User: The target is the type VII secretion system protein ESAT-6 from Actinomycetes: MTTPAELDAKAARLREIASDLRKEATAVTGLLSGVKDLHDDQTWQGPVATEFSGTLTGWKSRIDGAQQAILDAAATFDKDANNLETQAGDQRREEKDKEEKEKGPK

The starting binder is an antibody Fv: VH: EVQLVQSGAEVKKPGSSVKVSCKASGYPVFVSRIHWVRQAPGQGLEWIGEIGLLSGDTNYNQKFKDRATLTVDKSTSTAYMELSSLRSEDTAVYYCAREDIRRLPLGGLDIWGQGTLVTVSS VL: DIQMTQSPSSVSASVGDRVTITCKASQGILGFLAWYQQKPGKSPKLLIYADHNLQSGVPSRFSDSGSGTDFTLTISSLQPEDFATYFCQQDQSKPYTFGGGTKVEIK

Backbone model:
Amino acid sequence: MTTPAELDAKAARLREIASDLRKEATAVTGLLSGVKDLHDDQTWQGPVATEFSGTLTGWKSRIDGAQQAILDAAATFDKDANNLETQAGDQRREEKDKEEKEKGPK
Amino acid sequence: EVQLVQSGAEVKKPGSSVKVSCKASGYPVFVSRIHWVRQAPGQGLEWIGEIGLLSGDTNYNQKFKDRATLTVDKSTSTAYMELSSLRSEDTAVYYCAREDIRRLPLGGLDIWGQGTLVTVSS
Amino acid sequence: DIQMTQSPSSVSASVGDRVTITCKASQGILGFLAWYQQKPGKSPKLLIYADHNLQSGVPSRFSDSGSGTDFTLTISSLQPEDFATYFCQQDQSKPYTFGGGTKVEIK
């Protein structure tokens, strides 16, 4: 049987993971910016530049997809943590209500 | 294929430092966090810390906070672990291991380097 | 820190036997537990990760069970290649910690 304290601990872990994931997603932005700086259609012309640009576009699309997946996971974990905290609070109320009933009304 | 290749064995004197490298290759390295774990001869495993291979974000086991430094070189996809003020009890095999952040929250260190023996003796 | 205590420290068993290894946490762990296999002179290999998930490529004779503080790795029918040391690891709370290991020796 999962205790309120265990539920809160899992929620805290999920929030920590979400925070770590957002740091990784931010780093992906720096990678995308660096890739764009290496390629400039005004600076590079001709068949070699065109082939390189197509490769960069492919890489950017893969990187964008990974970044979005990371951010989506982080949001899901925060939502799950909220739900676990609510569940822990509900269990604490239920346990307190049981204790009051076992003592009996005065 | 994702591989982690570590630098070679080292023999060090007490009081010195060691820096072990861990080169990641294959795909996709930008969703990887690198963990450092050591194993003294005939002993179990001890977690030193972790670093995001792209982000450089670190988390340390408090036991090692004052002596361990984790870094990355993004241009070579290489993680480094430096341990200072070495003592004889730091003699161990040092491993780097990969966590794929796409597997979180479930985790698991699914790819390990071959290990680097660090021997601390006078 | 969450301490992980494994038992037994070693076990001798025959090919085909069911082998169980236990891991006890000093605090509750809600499924953030992994199991690793390590053969002499080799790096650890991930067998099972959180919520009882079997790592890709690992034979189905490996499974785990448990929750809270008590966890068990089971090898349903021991094979010659299963001679190794097994470690549990929690990744719920930093620092992440490993059990002391269980050496499985084939009789």

What is the site like?

Expert: It is mostly helical. Charged target residues, including Lys10, Arg13, Glu16, Asp20, Lys23 and Glu24, run alongside nonpolar ones such as Ile17, Leu21, Val28, Ala66, Ile70 and Phe77. Numbering is sequential along each chain, rather than by an antibody scheme. All structures and binding changes here are computed, with no measurement to confirm them.

User: The first round changes light-chain leucine 30 to valine and phenylalanine 32 to tyrosine, in CDR-L1. The leucine touches target Thr2, Glu6 and Lys10, and the phenylalanine Lys10 and Arg13. Does this leave predicted affinity intact?

Expert: No, predicted affinity drops, and the start remains the running best. The variant cannot be placed reliably on the target, so contacts offer no explanation, and neither edit can be blamed alone.

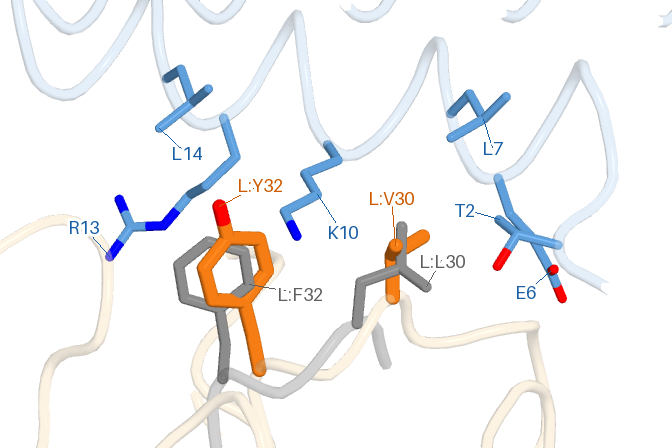
Light-chain leucine 30 to valine and phenylalanine 32 to tyrosine near target Glu6, Lys10 and Arg13, with old side chains gray, new ones orange and target residues blue. In every panel, a dashed line is a polar contact in that particular model; the text counts only contacts that most of the models share.

User: Heavy-chain Ser55, in CDR-H2, rests against target Glu24 and hydrogen-bonds to it. Does serine 55 to tryptophan make a weaker predicted binder?

Expert: Yes, far weaker in the prediction. No dependable pose emerges, but an indole probably cannot fit where the small hydroxyl makes its bond.

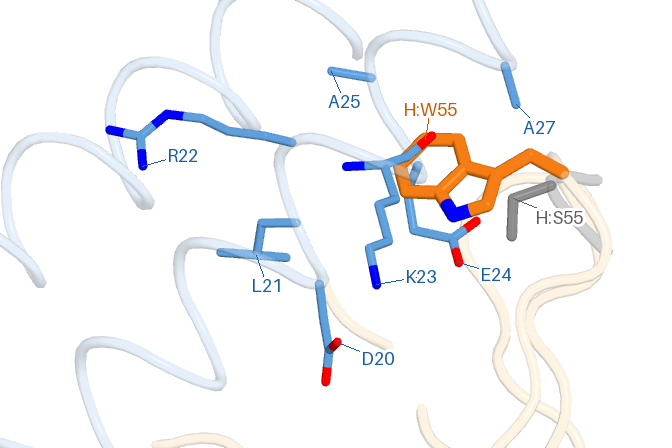
Heavy-chain serine 55 to tryptophan, laid onto the earlier pose near target Lys23, Glu24 and Ala27.

User: Heavy-chain Arg33, in CDR-H1, forms a salt bridge with target Glu24, while light-chain Leu30 meets target Thr2, Glu6 and Lys10. Say what arginine 33 to histidine plus leucine 30 to histidine does to the interaction.

Expert: The pair greatly loosens the predicted interaction and leaves the pose uncertain. Histidine is shorter than arginine and mostly neutral, so a lost salt bridge is plausible, though either edit could contribute.

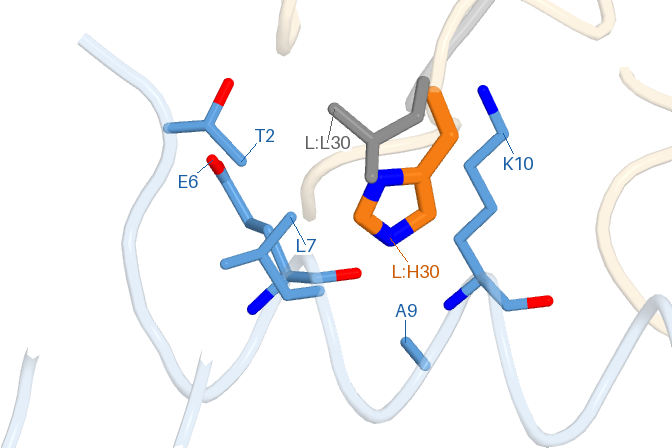
Light-chain leucine 30 to histidine, laid onto the earlier pose near target Thr2, Glu6 and Lys10.

User: Light-chain Lys94, in CDR-L3, makes salt bridges to target Glu16 and Asp20, close to the like-charged Arg13. Is lysine 94 to arginine expected to enhance or reduce affinity?

Expert: It is expected to enhance it, and this becomes the running best. Arginine keeps both bridges and still lies near target Arg13, while an unfavorable approach between heavy-chain Glu50 and target Asp20 disappears. Its broad guanidinium group may span the two target acids better.

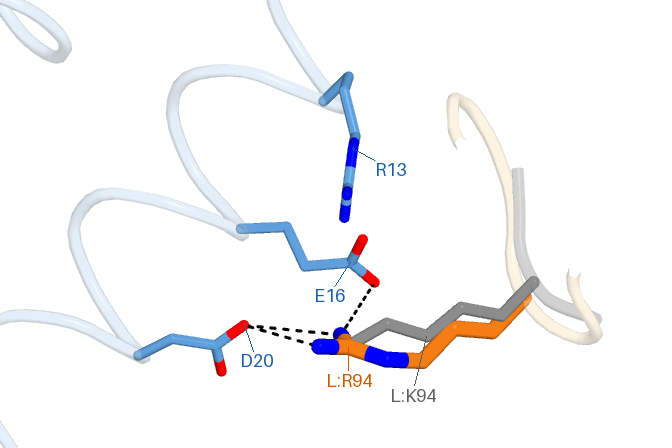
Light-chain lysine 94 to arginine beside target Arg13, Glu16 and Asp20.

User: On that background come heavy-chain proline 28 to leucine and valine 31 to phenylalanine, in CDR-H1. Neither old residue touches the target consistently. Is predicted affinity left as it was?

Expert: No, predicted affinity actually increases, and both edits join the running best. The leucine reaches target Trp59, and the phenylalanine covers Val28, Ala66 and Ile70. Heavy-chain Tyr27 gains target Arg62 and heavy-chain Phe30 shifts to target Leu31 and Ile63, although CDR-H3 gives up some contacts. Burying more nonpolar surface probably helps, but the credit cannot be divided.

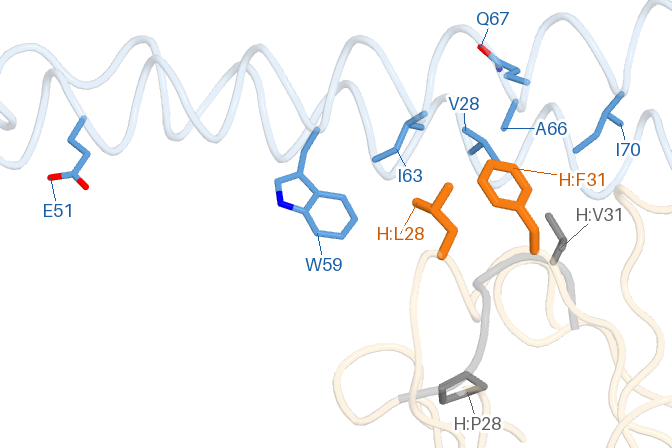
Heavy-chain proline 28 to leucine and valine 31 to phenylalanine among target Val28, Trp59, Ala66 and Ile70.

User: Heavy-chain Phe31 now covers target Val28, Ala66 and Ile70, and light-chain Leu30 meets target Thr2, Glu6, Leu7 and Lys10. Do phenylalanine 31 to methionine and leucine 30 to tryptophan weaken modelled binding?

Expert: Yes, modelled binding is weaker. Methionine loses target Val28, while tryptophan keeps the leucine's partners and adds a hydrogen bond to the Glu6 backbone. CDR-H3 contacts also shift, so the source of the loss is unclear.

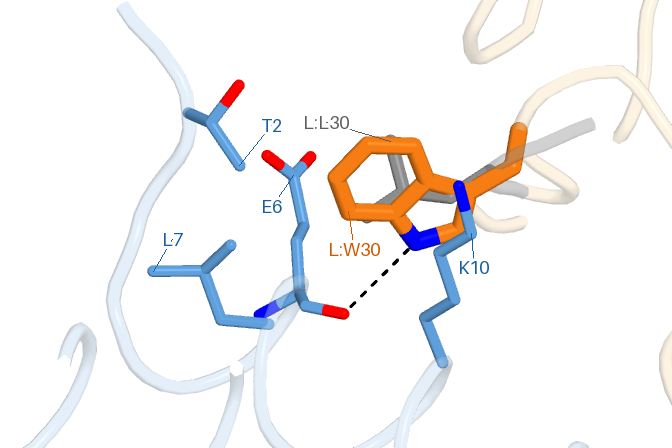
Light-chain leucine 30 to tryptophan beside target Thr2, Glu6, Leu7 and Lys10.

User: Heavy-chain Ile101, in CDR-H3, nestles against target Leu21, Glu24 and Ile70. Say what isoleucine 101 to histidine does to the interaction.

Expert: It is predicted to loosen it sharply. Histidine retains only target Leu21, and other heavy-chain contacts with target Arg62, Ile70 and Ala73 fall away. A flat, polar ring seems poorly suited to this largely greasy spot between helices.

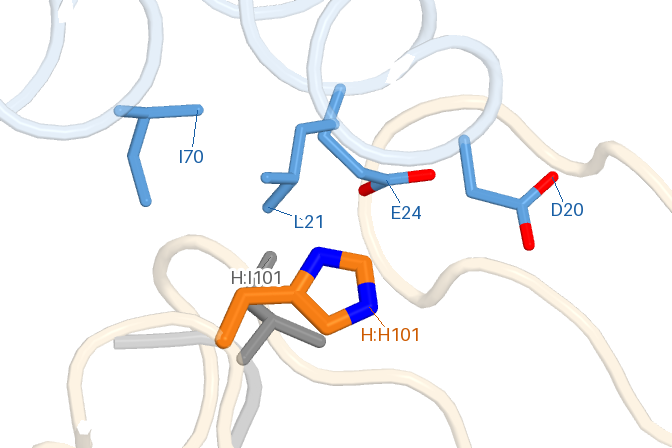
Heavy-chain isoleucine 101 to histidine among target Leu21, Glu24 and Ile70.

User: This round pairs heavy-chain phenylalanine 31 to leucine with aspartate 57 to arginine, the latter in CDR-H2. The phenylalanine lies on target Val28, Ala66 and Ile70, and the aspartate pairs with Lys23 near Asp20. Is that expected to enhance or reduce affinity?

Expert: It is expected to reduce it greatly. Leucine only grazes the phenylalanine's patch. Arginine gains salt bridges to target Asp20 and Glu24 but sits against the positive Lys23. Poorer packing, repulsion or both may outweigh the new bridges.

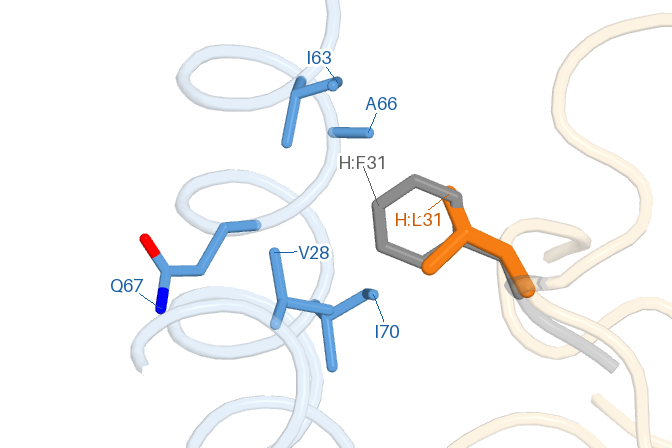
Heavy-chain phenylalanine 31 to leucine facing target Val28, Ala66 and Ile70.

User: Heavy-chain Arg33 still bridges to target Glu24. Does arginine 33 to valine, alone, leave predicted affinity intact?

Expert: No, predicted affinity drops steeply, and there is no trustworthy pose. Valine has neither the reach nor the charge for that bridge. The earlier histidine variant fits the same reading, but here the position is isolated.

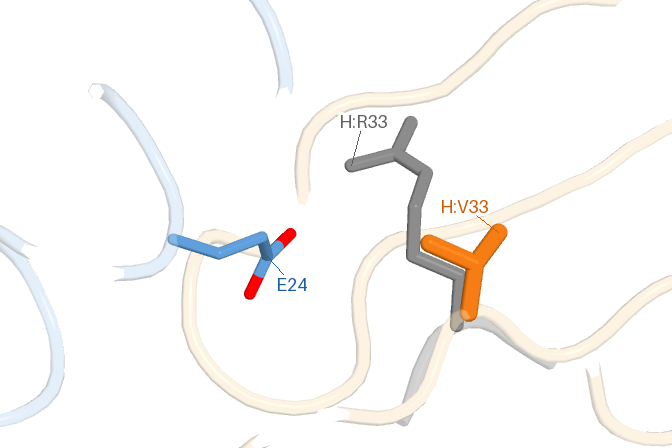
Heavy-chain arginine 33 to valine opposite target Glu24.

User: Light-chain Leu30 lies against target Thr2, Glu6, Leu7 and Lys10. Does leucine 30 to aspartate make a weaker predicted binder?

Expert: Yes, it is predicted to be weaker. Aspartate forms a salt bridge with target Lys10 but lets go of the other partners. An exposed ion pair probably repays too little of the lost packing.

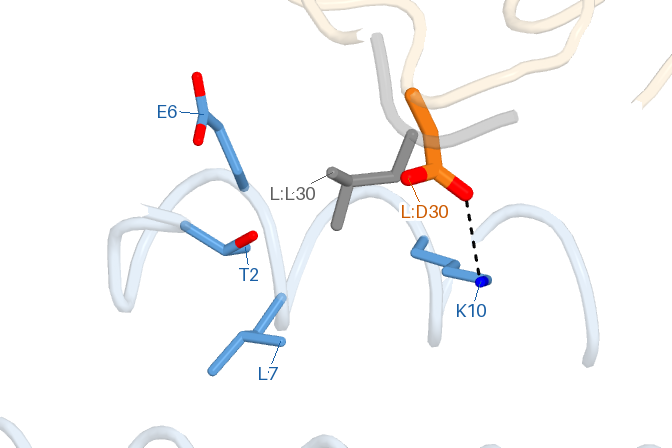
Light-chain leucine 30 to aspartate near target Thr2, Glu6, Leu7 and Lys10.

User: Back to heavy-chain Phe31, on target Val28, Ala66 and Ile70. Say what phenylalanine 31 to isoleucine does to the interaction.

Expert: Nothing notable; the computed interaction holds, and the running best keeps phenylalanine. Isoleucine touches only target Val28, while heavy-chain Leu54 gains target Leu31, perhaps compensating. An aromatic ring appears not to be essential here.

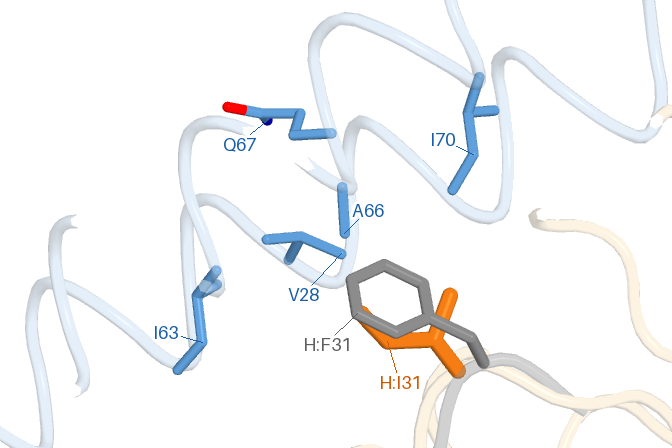
Heavy-chain phenylalanine 31 to isoleucine facing target Val28, Ala66 and Ile70.

User: Heavy-chain Arg102, in CDR-H3, leans on target Ile70. Is arginine 102 to glutamine expected to enhance or reduce affinity?

Expert: It is expected to do neither, so arginine stays. Glutamine just brushes target Ala66 and Ile70, suggesting that the arginine's charge and packing contribute little.

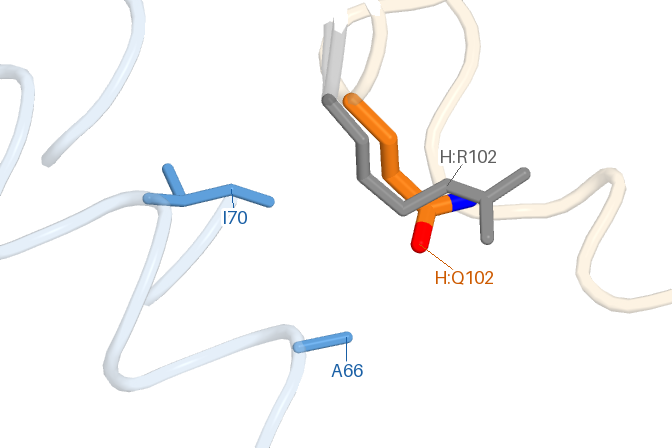
Heavy-chain arginine 102 to glutamine beside target Ala66 and Ile70.

User: Heavy-chain Leu106, in the same loop, contacts target Ile17, Leu21 and Phe77. Does leucine 106 to proline leave predicted affinity as it was?

Expert: No, predicted affinity actually rises, and proline enters the running best. It keeps target Ile17 and Phe77 but loses Leu21, and heavy-chain Leu104 leaves target Ala73. Contacts do not explain the gain; proline may stiffen the loop in a suitable shape.

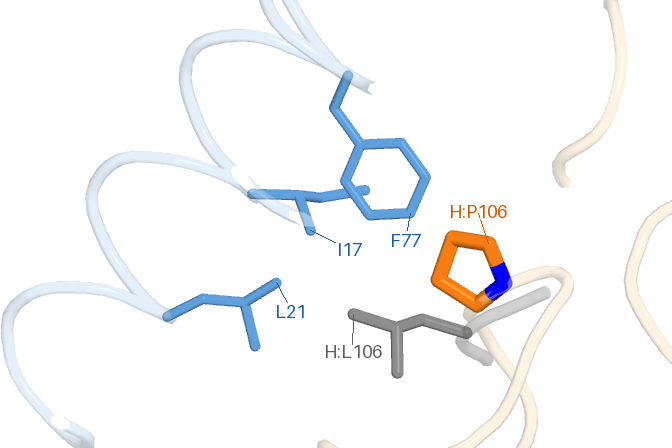
Heavy-chain leucine 106 to proline among target Ile17, Leu21 and Phe77.

User: Light-chain Gln92, in CDR-L3, now only skims target Ala9 and Arg13. Does glutamine 92 to isoleucine weaken modelled binding?

Expert: Yes, modelled binding is far weaker. Isoleucine lies against target Arg13 and makes a backbone hydrogen bond to it, so the contacts give no reason for the loss. The site may be too exposed for a nonpolar side chain.

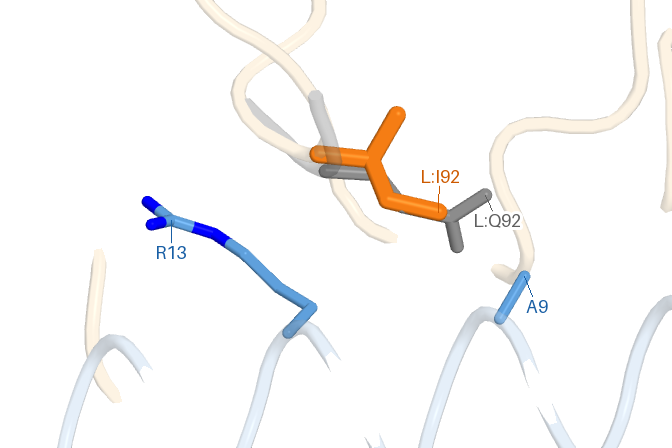
Light-chain glutamine 92 to isoleucine near target Ala9 and Arg13.

User: Heavy-chain Arg102 still rests on target Ile70. Say what arginine 102 to tyrosine does to the interaction.

Expert: It loosens the predicted interaction, although tyrosine contacts both target Ala66 and Ile70. Since glutamine is tolerated, the rigid ring is a likelier cause than the missing charge.

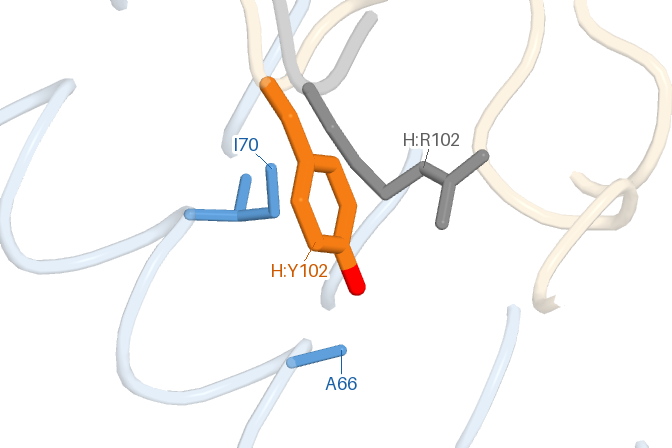
Heavy-chain arginine 102 to tyrosine beside target Ala66 and Ile70.

User: Heavy-chain Glu99, in CDR-H3, has no lasting target contact, and light-chain Gln92 scarcely reaches target Ala9 and Arg13. Are glutamate 99 to alanine and glutamine 92 to phenylalanine together expected to enhance or reduce affinity?

Expert: They are expected to reduce it. Alanine also stays clear of the target, while phenylalanine settles on target Ala9 and Arg13, with a backbone hydrogen bond to the latter. This echoes isoleucine at that position, though removing the glutamate could also disturb CDR-H3.

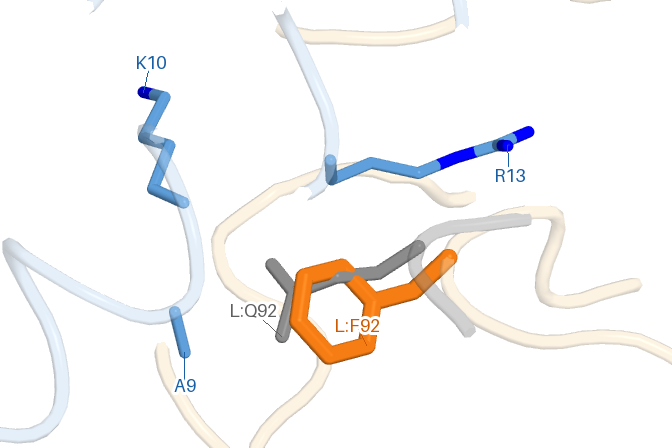
Light-chain glutamine 92 to phenylalanine near target Ala9, Lys10 and Arg13.

User: Heavy-chain Leu104, in CDR-H3, touches target Phe77. Does leucine 104 to glutamine leave predicted affinity intact?

Expert: Yes, predicted affinity is about the same, and the running best keeps leucine. Glutamine makes only glancing contact with target Ala73 and Phe77, so this position probably contributes little.

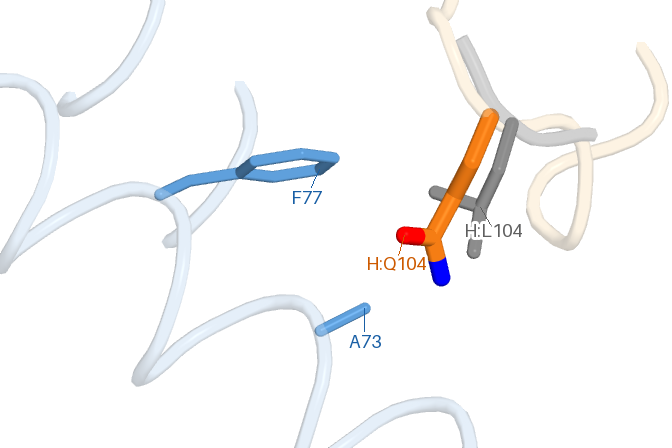
Heavy-chain leucine 104 to glutamine beside target Ala73 and Phe77.

User: Which design ranks best overall?

Expert: The one combining light-chain lysine 94 to arginine with heavy-chain proline 28 to leucine, valine 31 to phenylalanine and leucine 106 to proline. Its predicted binding is far better than the start's, and its interface is modelled with confidence.

Its sequence is: VH: EVQLVQSGAEVKKPGSSVKVSCKASGYLVFFSRIHWVRQAPGQGLEWIGEIGLLSGDTNYNQKFKDRATLTVDKSTSTAYMELSSLRSEDTAVYYCAREDIRRLPPGGLDIWGQGTLVTVSS VL: DIQMTQSPSSVSASVGDRVTITCKASQGILGFLAWYQQKPGKSPKLLIYADHNLQSGVPSRFSDSGSGTDFTLTISSLQPEDFATYFCQQDQSRPYTFGGGTKVEIK

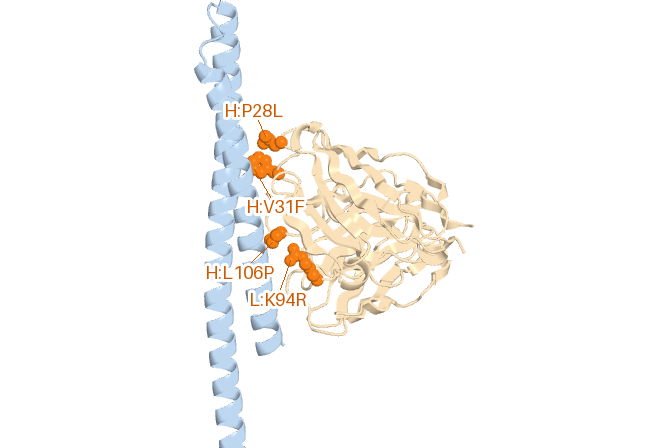
The whole final complex, with the target pale blue, the binder pale orange and side chains that differ from the start as orange spheres.

User: What does this target want from a binder?

Expert: The predictions favor well-placed polar partners for its acids: heavy-chain Arg33 and the small heavy-chain Ser55 at target Glu24, and light-chain Arg94 across target Glu16 and Asp20.

On the nonpolar face, they favor heavy-chain Ile101 against target Leu21 and Ile70, and heavy-chain Pro106 against target Ile17 and Phe77. Phenylalanine or isoleucine suits heavy-chain position 31, near target Val28. Heavy-chain Leu28 accompanies it, but has no steady contact in the final model and is never tested alone. Leucine is preferred to aspartate at light-chain position 30, while heavy-chain positions 102 and 104 each tolerate glutamine.

The predictions disfavor removing heavy-chain Arg33, placing a large ring at heavy-chain position 55 or 102, putting histidine at heavy-chain position 101, and probably making light-chain position 92 nonpolar. Extra contacts alone are a poor guide, since several variants gain a salt bridge or hydrogen bond and are still predicted to bind more weakly.